# Designing a minibinder against RsbS

The target is RsbS, a negative regulator of sigma-B from Labilithrix luteola.

Target sequence: MDKNAVRKIGQMLLVVVPPDLTDSDIIELRREAVKSARKYASTWVLLDFSEVQICDSYFGRFIHSMSQMAQLVGAEAIVCGLSDAVVETLVDMGLWLEGVRVTLDVDSALALTTKAKK

Starting binder sequence: PSLEERILKFALSEVRKLIGLEIKSYEVTVRGDKLKLKVKFKSGVSTEVAISINRPGVNMFIYPKSPDQVGLIARFDLNDPAFERLLEEAERQ

The two are predicted to dock like this:
Amino acid sequence: MDKNAVRKIGQMLLVVVPPDLTDSDIIELRREAVKSARKYASTWVLLDFSEVQICDSYFGRFIHSMSQMAQLVGAEAIVCGLSDAVVETLVDMGLWLEGVRVTLDVDSALALTTKAKK
Amino acid sequence: PSLEERILKFALSEVRKLIGLEIKSYEVTVRGDKLKLKVKFKSGVSTEVAISINRPGVNMFIYPKSPDQVGLIARFDLNDPAFERLLEEAERQ
């Protein structure tokens, strides 16, 4: 797993999702995200899908797992960077997701979280 | 009312809650187990909703069409009494 996949930006923890998500990637990303979110007292966990071109059931399960992890540390998960093809796949797969907010990109998520702090 | 009609009313209700703007008009396309909504708000902005019915699931994606918009990805269960109540609530509006 890339050391730069999990980065702090203010109160947000940015998680860059690799294009070929594996079981080991999920475990490592989740472990690092929990560690970092606690260390920095993050209130938001942003899952950046901008590098993901092809989606399968692992991505839906990953979103669910990360959303649950965020809640456990007092944060909210947000998803961004979804292509139309990935959206179509996620919608068609019937993934088990609680409602997760979505933004266009990282900058949009940062704007949203800045407003929410007020 | 058909299931599609019930889900349409629900989707519009969820769009209103999420976006918080008054709807001017909408267009619906139904193709098999999929619904697509194009929603225009009185403010001039718009959004789209993609819905797939994969029983018992109803999967919904509200697109964030601009940097100022938030979207949503969610799944609802037709067998869940809580979802039935949400459908009924939307129908009364």
């Amino acid at each position: 797993m890339d050391k730069n996949a999990v980065r702090k930006i203010g109160q947000m923890l940015l998680v860059v999702v690799p294009p070929d998500l594996t079981d080991s990637d999920i475990i490592e990303l989740r472990r690092e995200a929990v560690k970092s979110a606690r260390k920095y007292a993050s209130t938001w966990v942003l899952l950046d899908f901008s590098e993901v071109q092809i989606c399968d059931s692992y991505f839906g399960r990953f979103i669910h797992s990360m959303s649950q992890m965020a809640q456990l540390v007092g944060a909210e998960a947000i998803v961004c960077g979804l292509s139309d093809a990935v959206v179509e796949t996620l919608v068609d797969m019937g993934l088990w997701l609680e409602g997760v907010r979505v933004t266009l990109d990282v900058d949009s998520a940062l704007a949203l979280t800045t407003k929410a702090k007020k | 009312p058909s299931l599609e009609e019930r889900i349409l009313k629900f989707a519009l209700s969820e769009v209103r809650k999420l976006i918080g703007l008054e709807i001017k008009s909408y267009e619906v396309t139904v193709r098999g187990d999929k619904l697509k909504l194009k929603v225009k708000f009185k403010s001039g902005v718009s959004t789209e909703v993609a819905i797939s019915i994969n029983r018992p699931g109803v999967n919904m994606f509200i697109y964030p069409k601009s940097p100022d918009q938030v979207g949503l990805i969610a799944r609802f269960d037709l067998n869940d009494p809580a979802f039935e109540r949400l459908l009924e609530e939307a129908e009364r509006q």

All structures and binding outcomes here are computed predictions, not measurements.

## Round 1

With Lys24Glu/Lys34Arg/Ala74Ser, the binder comes out ahead in the prediction and becomes the current lead. Arg34, on its second strand, keeps the salt bridge lysine made with target Asp92. Binder position 24 stays off the interface and 74 only grazes it, so the contacts do not explain the gain.

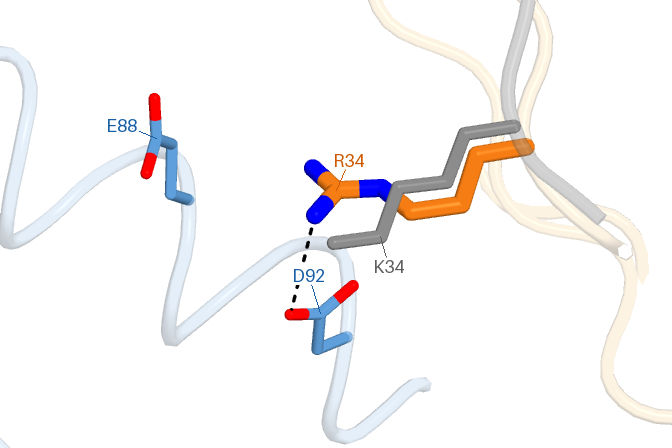
Lys34Arg near target Glu88 and Asp92, with the old side chain gray, the new one orange and target residues blue. Each close-up shows one of several predicted models, with close polar atoms joined by dashes; some don't hold up in repeat predictions, and the text doesn't count them.

## Round 2

Arg34Lys/Pro64Asp/Ser74Gly ranks far lower, and no reliable pose emerges. In the current lead, Pro64 rests against target Val102 and Thr103. Aspartate may suit that spot poorly, and glycine may loosen the binder's fifth strand, but their effects cannot be separated.

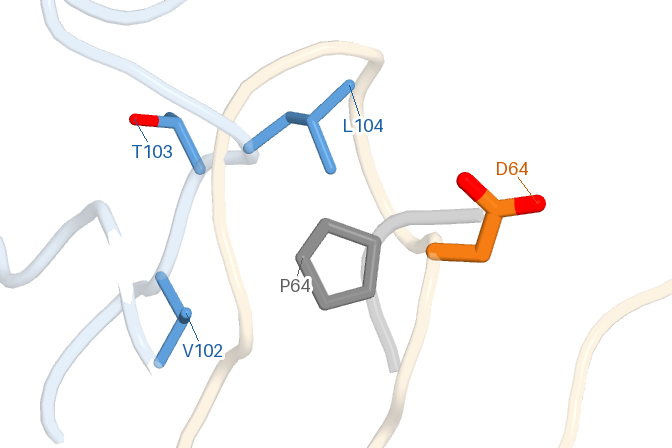
Pro64Asp, overlaid on the earlier design's pose, near target Val102, Thr103 and Leu104.

## Round 3

Predicted binding is much weaker for Tyr63Asp/Gln69Glu. The binder's Tyr63 ring lay against target Val87; aspartate gives that up and brings a negative charge near target Asp84, a plausible source of repulsion. Binder loop position 69 loses only a glancing contact.

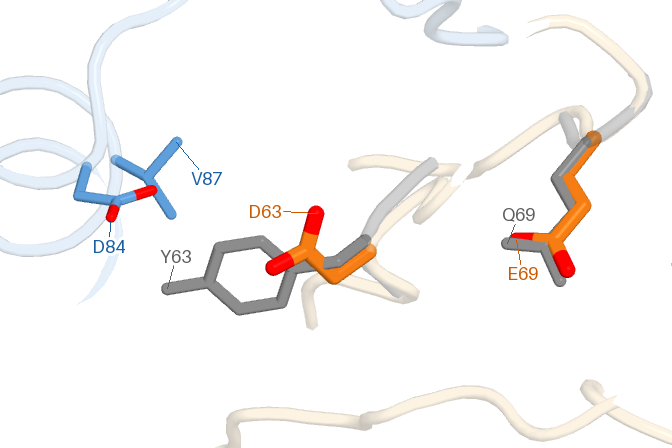
Tyr63Asp/Gln69Glu, with target Asp84 and Val87.

## Round 4

Phe61Leu/Pro64Lys/Ile73Phe comes out behind in the prediction. On the binder, Leu61 keeps target Val87 and Val91 but loses Leu82 and Val102, while Lys64 only skims the surface. Phe73 trades target Val102 for Leu90, Leu97 and Val100. New polar contacts with target Asp84 evidently do not compensate, and no single swap can be blamed.

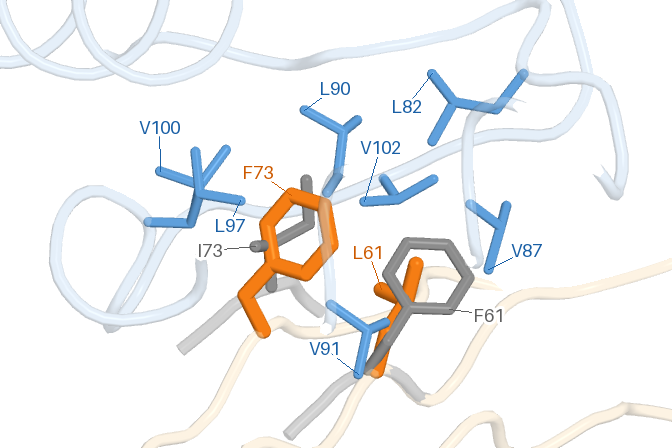
Ile73Phe and Phe61Leu among target Leu82, Val87, Leu90, Val91, Leu97, Val100 and Val102.

## Round 5

The modelled interface deteriorates with Ile73Leu/Ser74Leu. The binder's Ile73 touched target Val102 and made a backbone hydrogen bond with Val100. Leucine instead touches target Leu97 and bonds with Gly99, while binder Leu74 finds no steady partner. Isoleucine, branched close to the backbone, may hold this strand in place better.

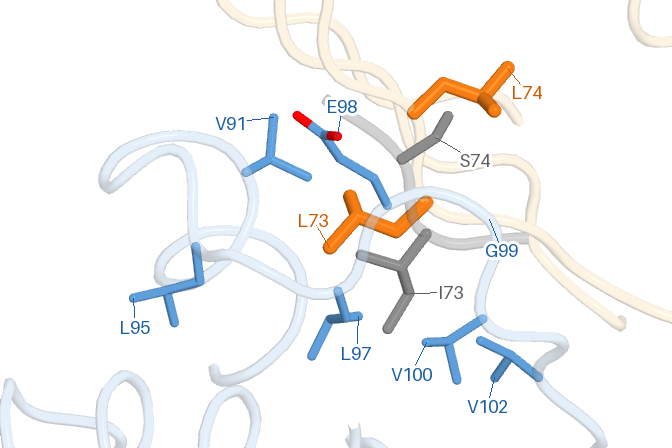
Ile73Leu/Ser74Leu beside target Leu97, Gly99, Val100 and Val102.

## Round 6

Asn59Thr is predicted to bind more weakly. Asparagine, on the binder's fourth strand, lies against target Gly94, whereas threonine contacts Val91. Threonine's polar group sits closer to its own backbone, and perhaps fits this end of the target helix less well.

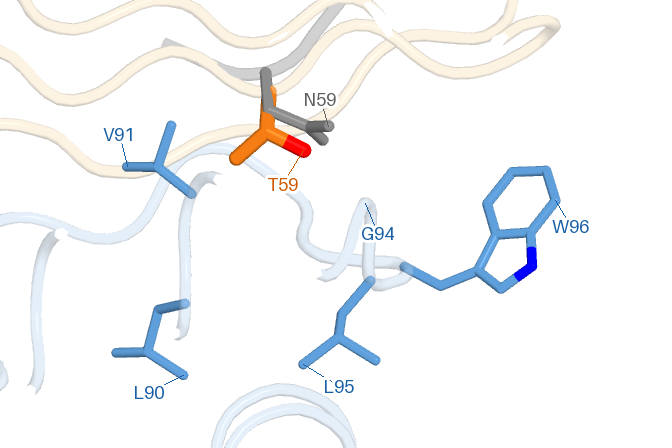
Asn59Thr near target Val91 and Gly94.

## Round 7

Gly71Leu ranks far lower, leaving no dependable model of the complex. The binder's Gly71 pairs backbone to backbone with Val102 on a target strand. Such pairing needs a close approach, which a bulky side chain could obstruct.

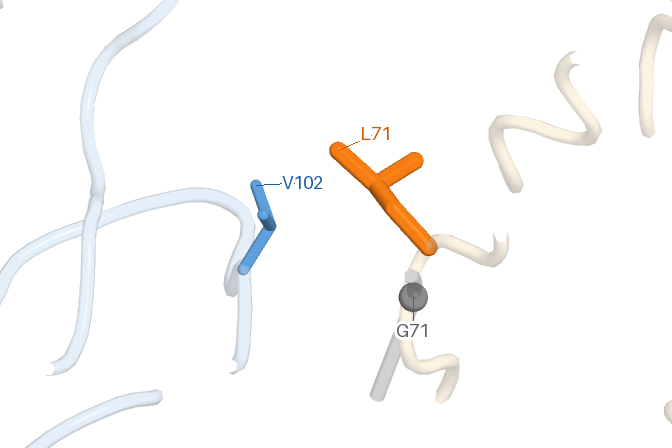
Gly71Leu opposite target Val102.

## Round 8

For Val45Ser/Arg75His, predicted binding is stronger, and both swaps join the current lead. Binder position 45 has no steady contact before or after. Arg75 hydrogen-bonded to the backbone of target Gly94; histidine instead lies against target Trp96. The binder's Ala50 gains target Val91, and its Phe61 shifts from target Leu82 and Val102 to Leu90. This repacking may help, though neither swap is tested alone.

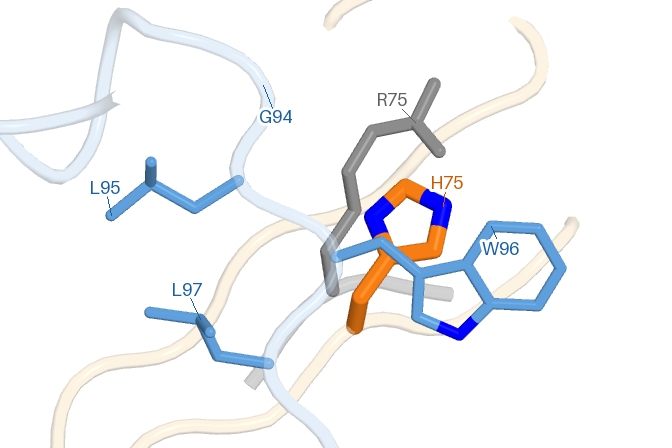
Arg75His beside target Gly94, Leu95, Trp96 and Leu97.

## Round 9

Ser52Ile/Pro67Glu falls far behind in the prediction. Ile52 still touches target Val91 but cannot make serine's hydrogen bond to Asp92. In the binder's loop, Glu67 gives up proline's contact with target Leu104 and sits near the like-charged Asp105. Repulsion there or added bulk at 52 could each contribute.

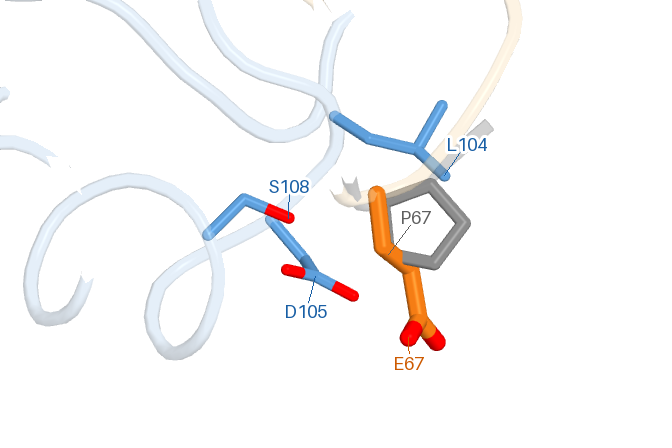
Pro67Glu near target Leu104, Asp105 and Ser108.

## Round 10

With Gly71Ala, the modelled interface deteriorates sharply. The backbone bond to target Val102 survives, but binder Ile73 loses its backbone bonds to target Gly99 and Val100. Taken with the leucine result, this suggests that even a methyl group at 71 disturbs the strand pairing.

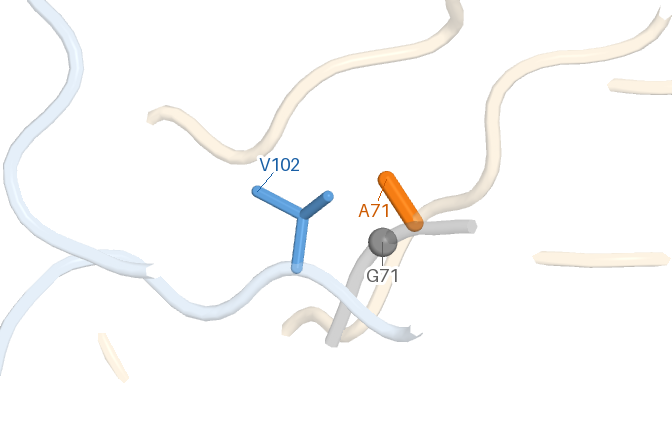
Gly71Ala opposite target Val102.

## Round 11

Leu72Tyr ranks lower. Leucine, on the binder's pairing strand, touches target Gly99 and Arg101; tyrosine keeps Gly99 but exchanges Arg101 for Val100. Binder Pro64 also loses target Leu104, so the larger ring may nudge the binder out of position.

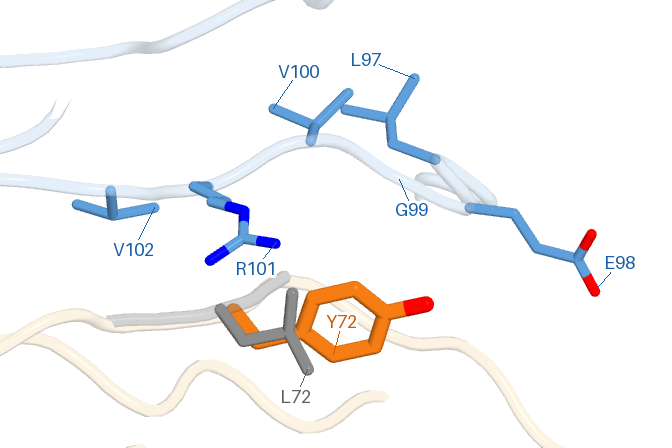
Leu72Tyr along target Gly99, Val100 and Arg101.

## Round 12

Phe61Gln/Pro67Tyr is predicted to bind much more weakly. The binder's Phe61 covered target Val87, Leu90, Val91 and Leu95, of which glutamine keeps only Val87. Tyr67 contacts target Asp107 in place of Leu104 and Ser108. A polar amide on a hydrophobic patch is a likely cost, though the loop swap may share the blame.

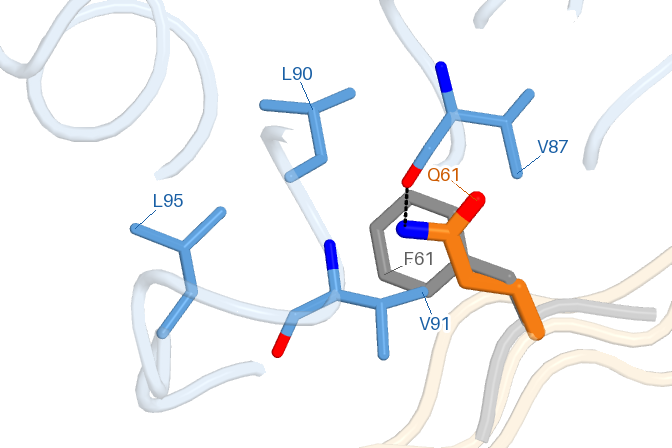
Phe61Gln facing target Val87, Leu90, Val91 and Leu95.

## Round 13

Phe61Ile comes out far ahead in the prediction and takes over as the current lead. Isoleucine keeps target Val87, Leu90 and Val91 while dropping Leu95, and binder His75 moves from target Trp96 to Glu98. Position 61 gains no new partner, so the benefit may lie in fit: a compact hydrophobic residue that favors strands could sit more easily against the target helix.

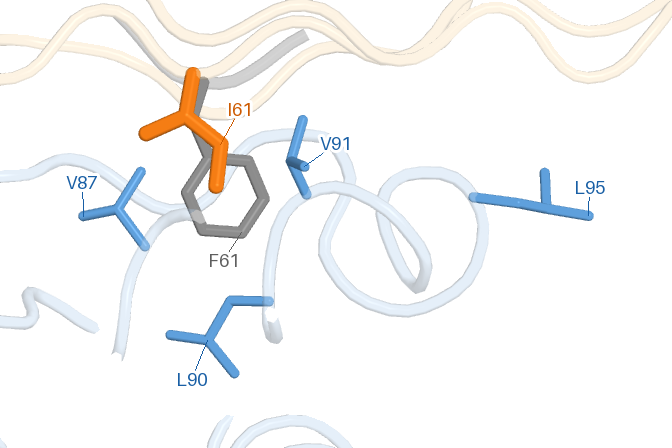
Phe61Ile facing target Val87, Leu90, Val91 and Leu95.

## Round 14

Predicted binding is far weaker with Val15Ile/Ile51Lys/Ile61Phe. Binder helix position 15 stays away from the target, and 51 still only brushes target Val91. Phenylalanine touches the same target residues as isoleucine, but binder Ser52 loses its bond to target Asp92. Undoing the previous round's swap probably explains much of the drop.

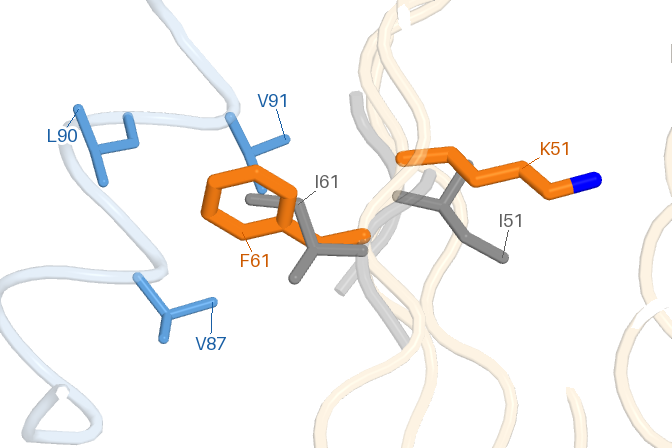
Ile61Phe and Ile51Lys near target Val87, Leu90 and Val91.

## Round 15

Ser52Ala ranks about level with the current lead and is not kept. Alanine holds the contact with target Val91 but lacks the hydrogen bond to Asp92. That bond therefore seems dispensable, and its loss alone is unlikely to explain round 9 or 14.

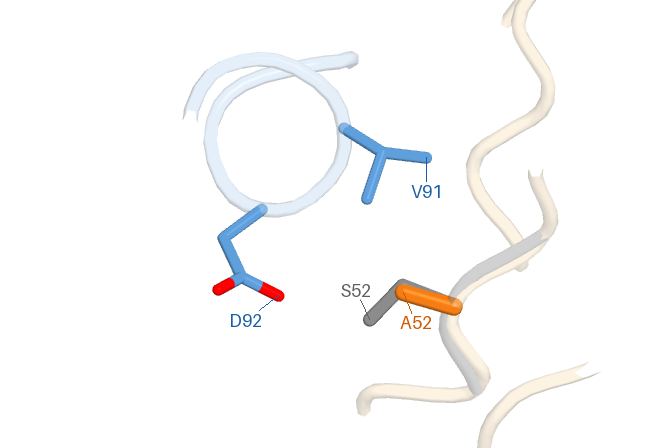
Ser52Ala beside target Val91 and Asp92.

## Round 16

Ile51Met leaves predicted binding essentially unchanged, so the current lead stands. Both hydrophobic side chains, on the binder's third strand, make only marginal contact with target Val91, which suggests little depends on the choice between them.

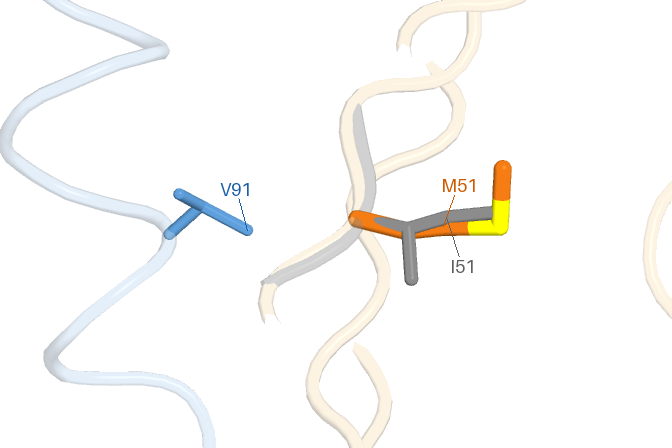
Ile51Met near target Val91.

## Round 17

The modelled interface deteriorates with Val70Thr/Ile73Lys. Binder Thr70 retains valine's contacts with target Arg101 and Leu112. Lys73 keeps the strand pairing and target Leu97, and adds hydrogen bonds to the backbone of Gly94 and Trp96, but loses side-chain contact with Val100 and Val102. The new bonds may not repay that lost hydrophobic packing.

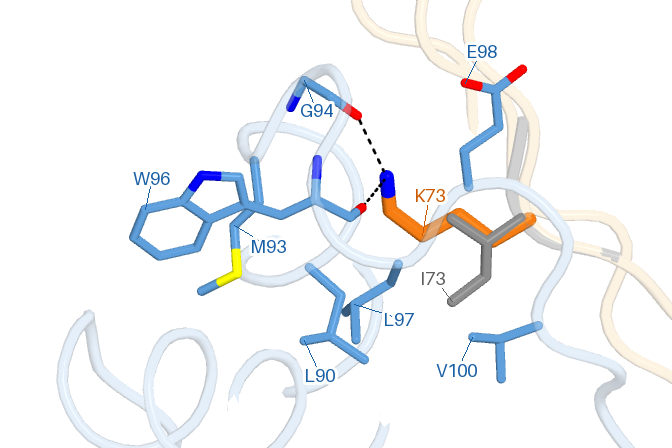
Val70Thr's companion swap, Ile73Lys, among target Gly94, Trp96, Leu97 and Val100.

## What the target wants

The best design is that of round 13, carrying Lys24Glu/Lys34Arg/Val45Ser/Phe61Ile/Ala74Ser/Arg75His. It ranks far higher than the starting binder, and its interface is predicted with confidence.

Final binder sequence: PSLEERILKFALSEVRKLIGLEIESYEVTVRGDRLKLKVKFKSGSSTEVAISINRPGVNMIIYPKSPDQVGLISHFDLNDPAFERLLEEAERQ

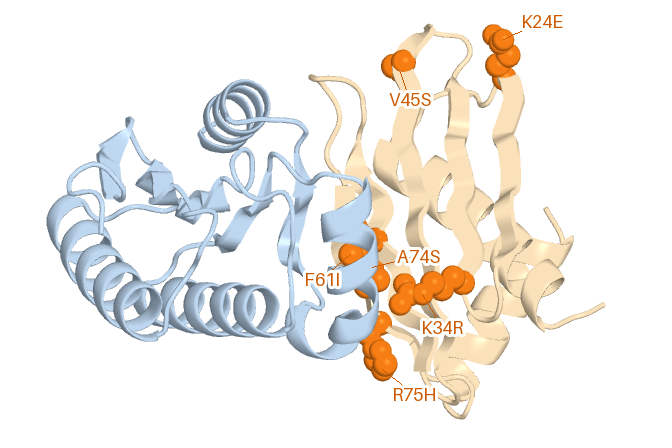
The final complex, with the target pale blue, the binder pale orange and side chains that differ from the start as orange spheres.

The predictions favor a binder that pairs a strand with target Gly99 to Val102 and covers the hydrophobic face formed by Val87, Leu90 and Val91. On the binder, the clearest preferences are glycine at 71, where even alanine is costly, and isoleucine over phenylalanine at 61. Ile73 also appears to suit its hydrophobic surroundings, although its replacements all come with other swaps.

Around this core, the models favor binder Asn59 over threonine and Leu72 over tyrosine. Every lead keeps Tyr63, Pro64, Pro67 and a positive residue at 34 facing target Asp92, while His75 arrives in a favorable pair of swaps. Binder position 51 tolerates methionine, and 52 accepts either serine or alanine.

The predictions argue against any side chain at binder position 71, polar replacements for the hydrophobic residues at 61 and 73, and new acidic groups near target Asp84 or Asp105, although those last two lessons rest on combined swaps.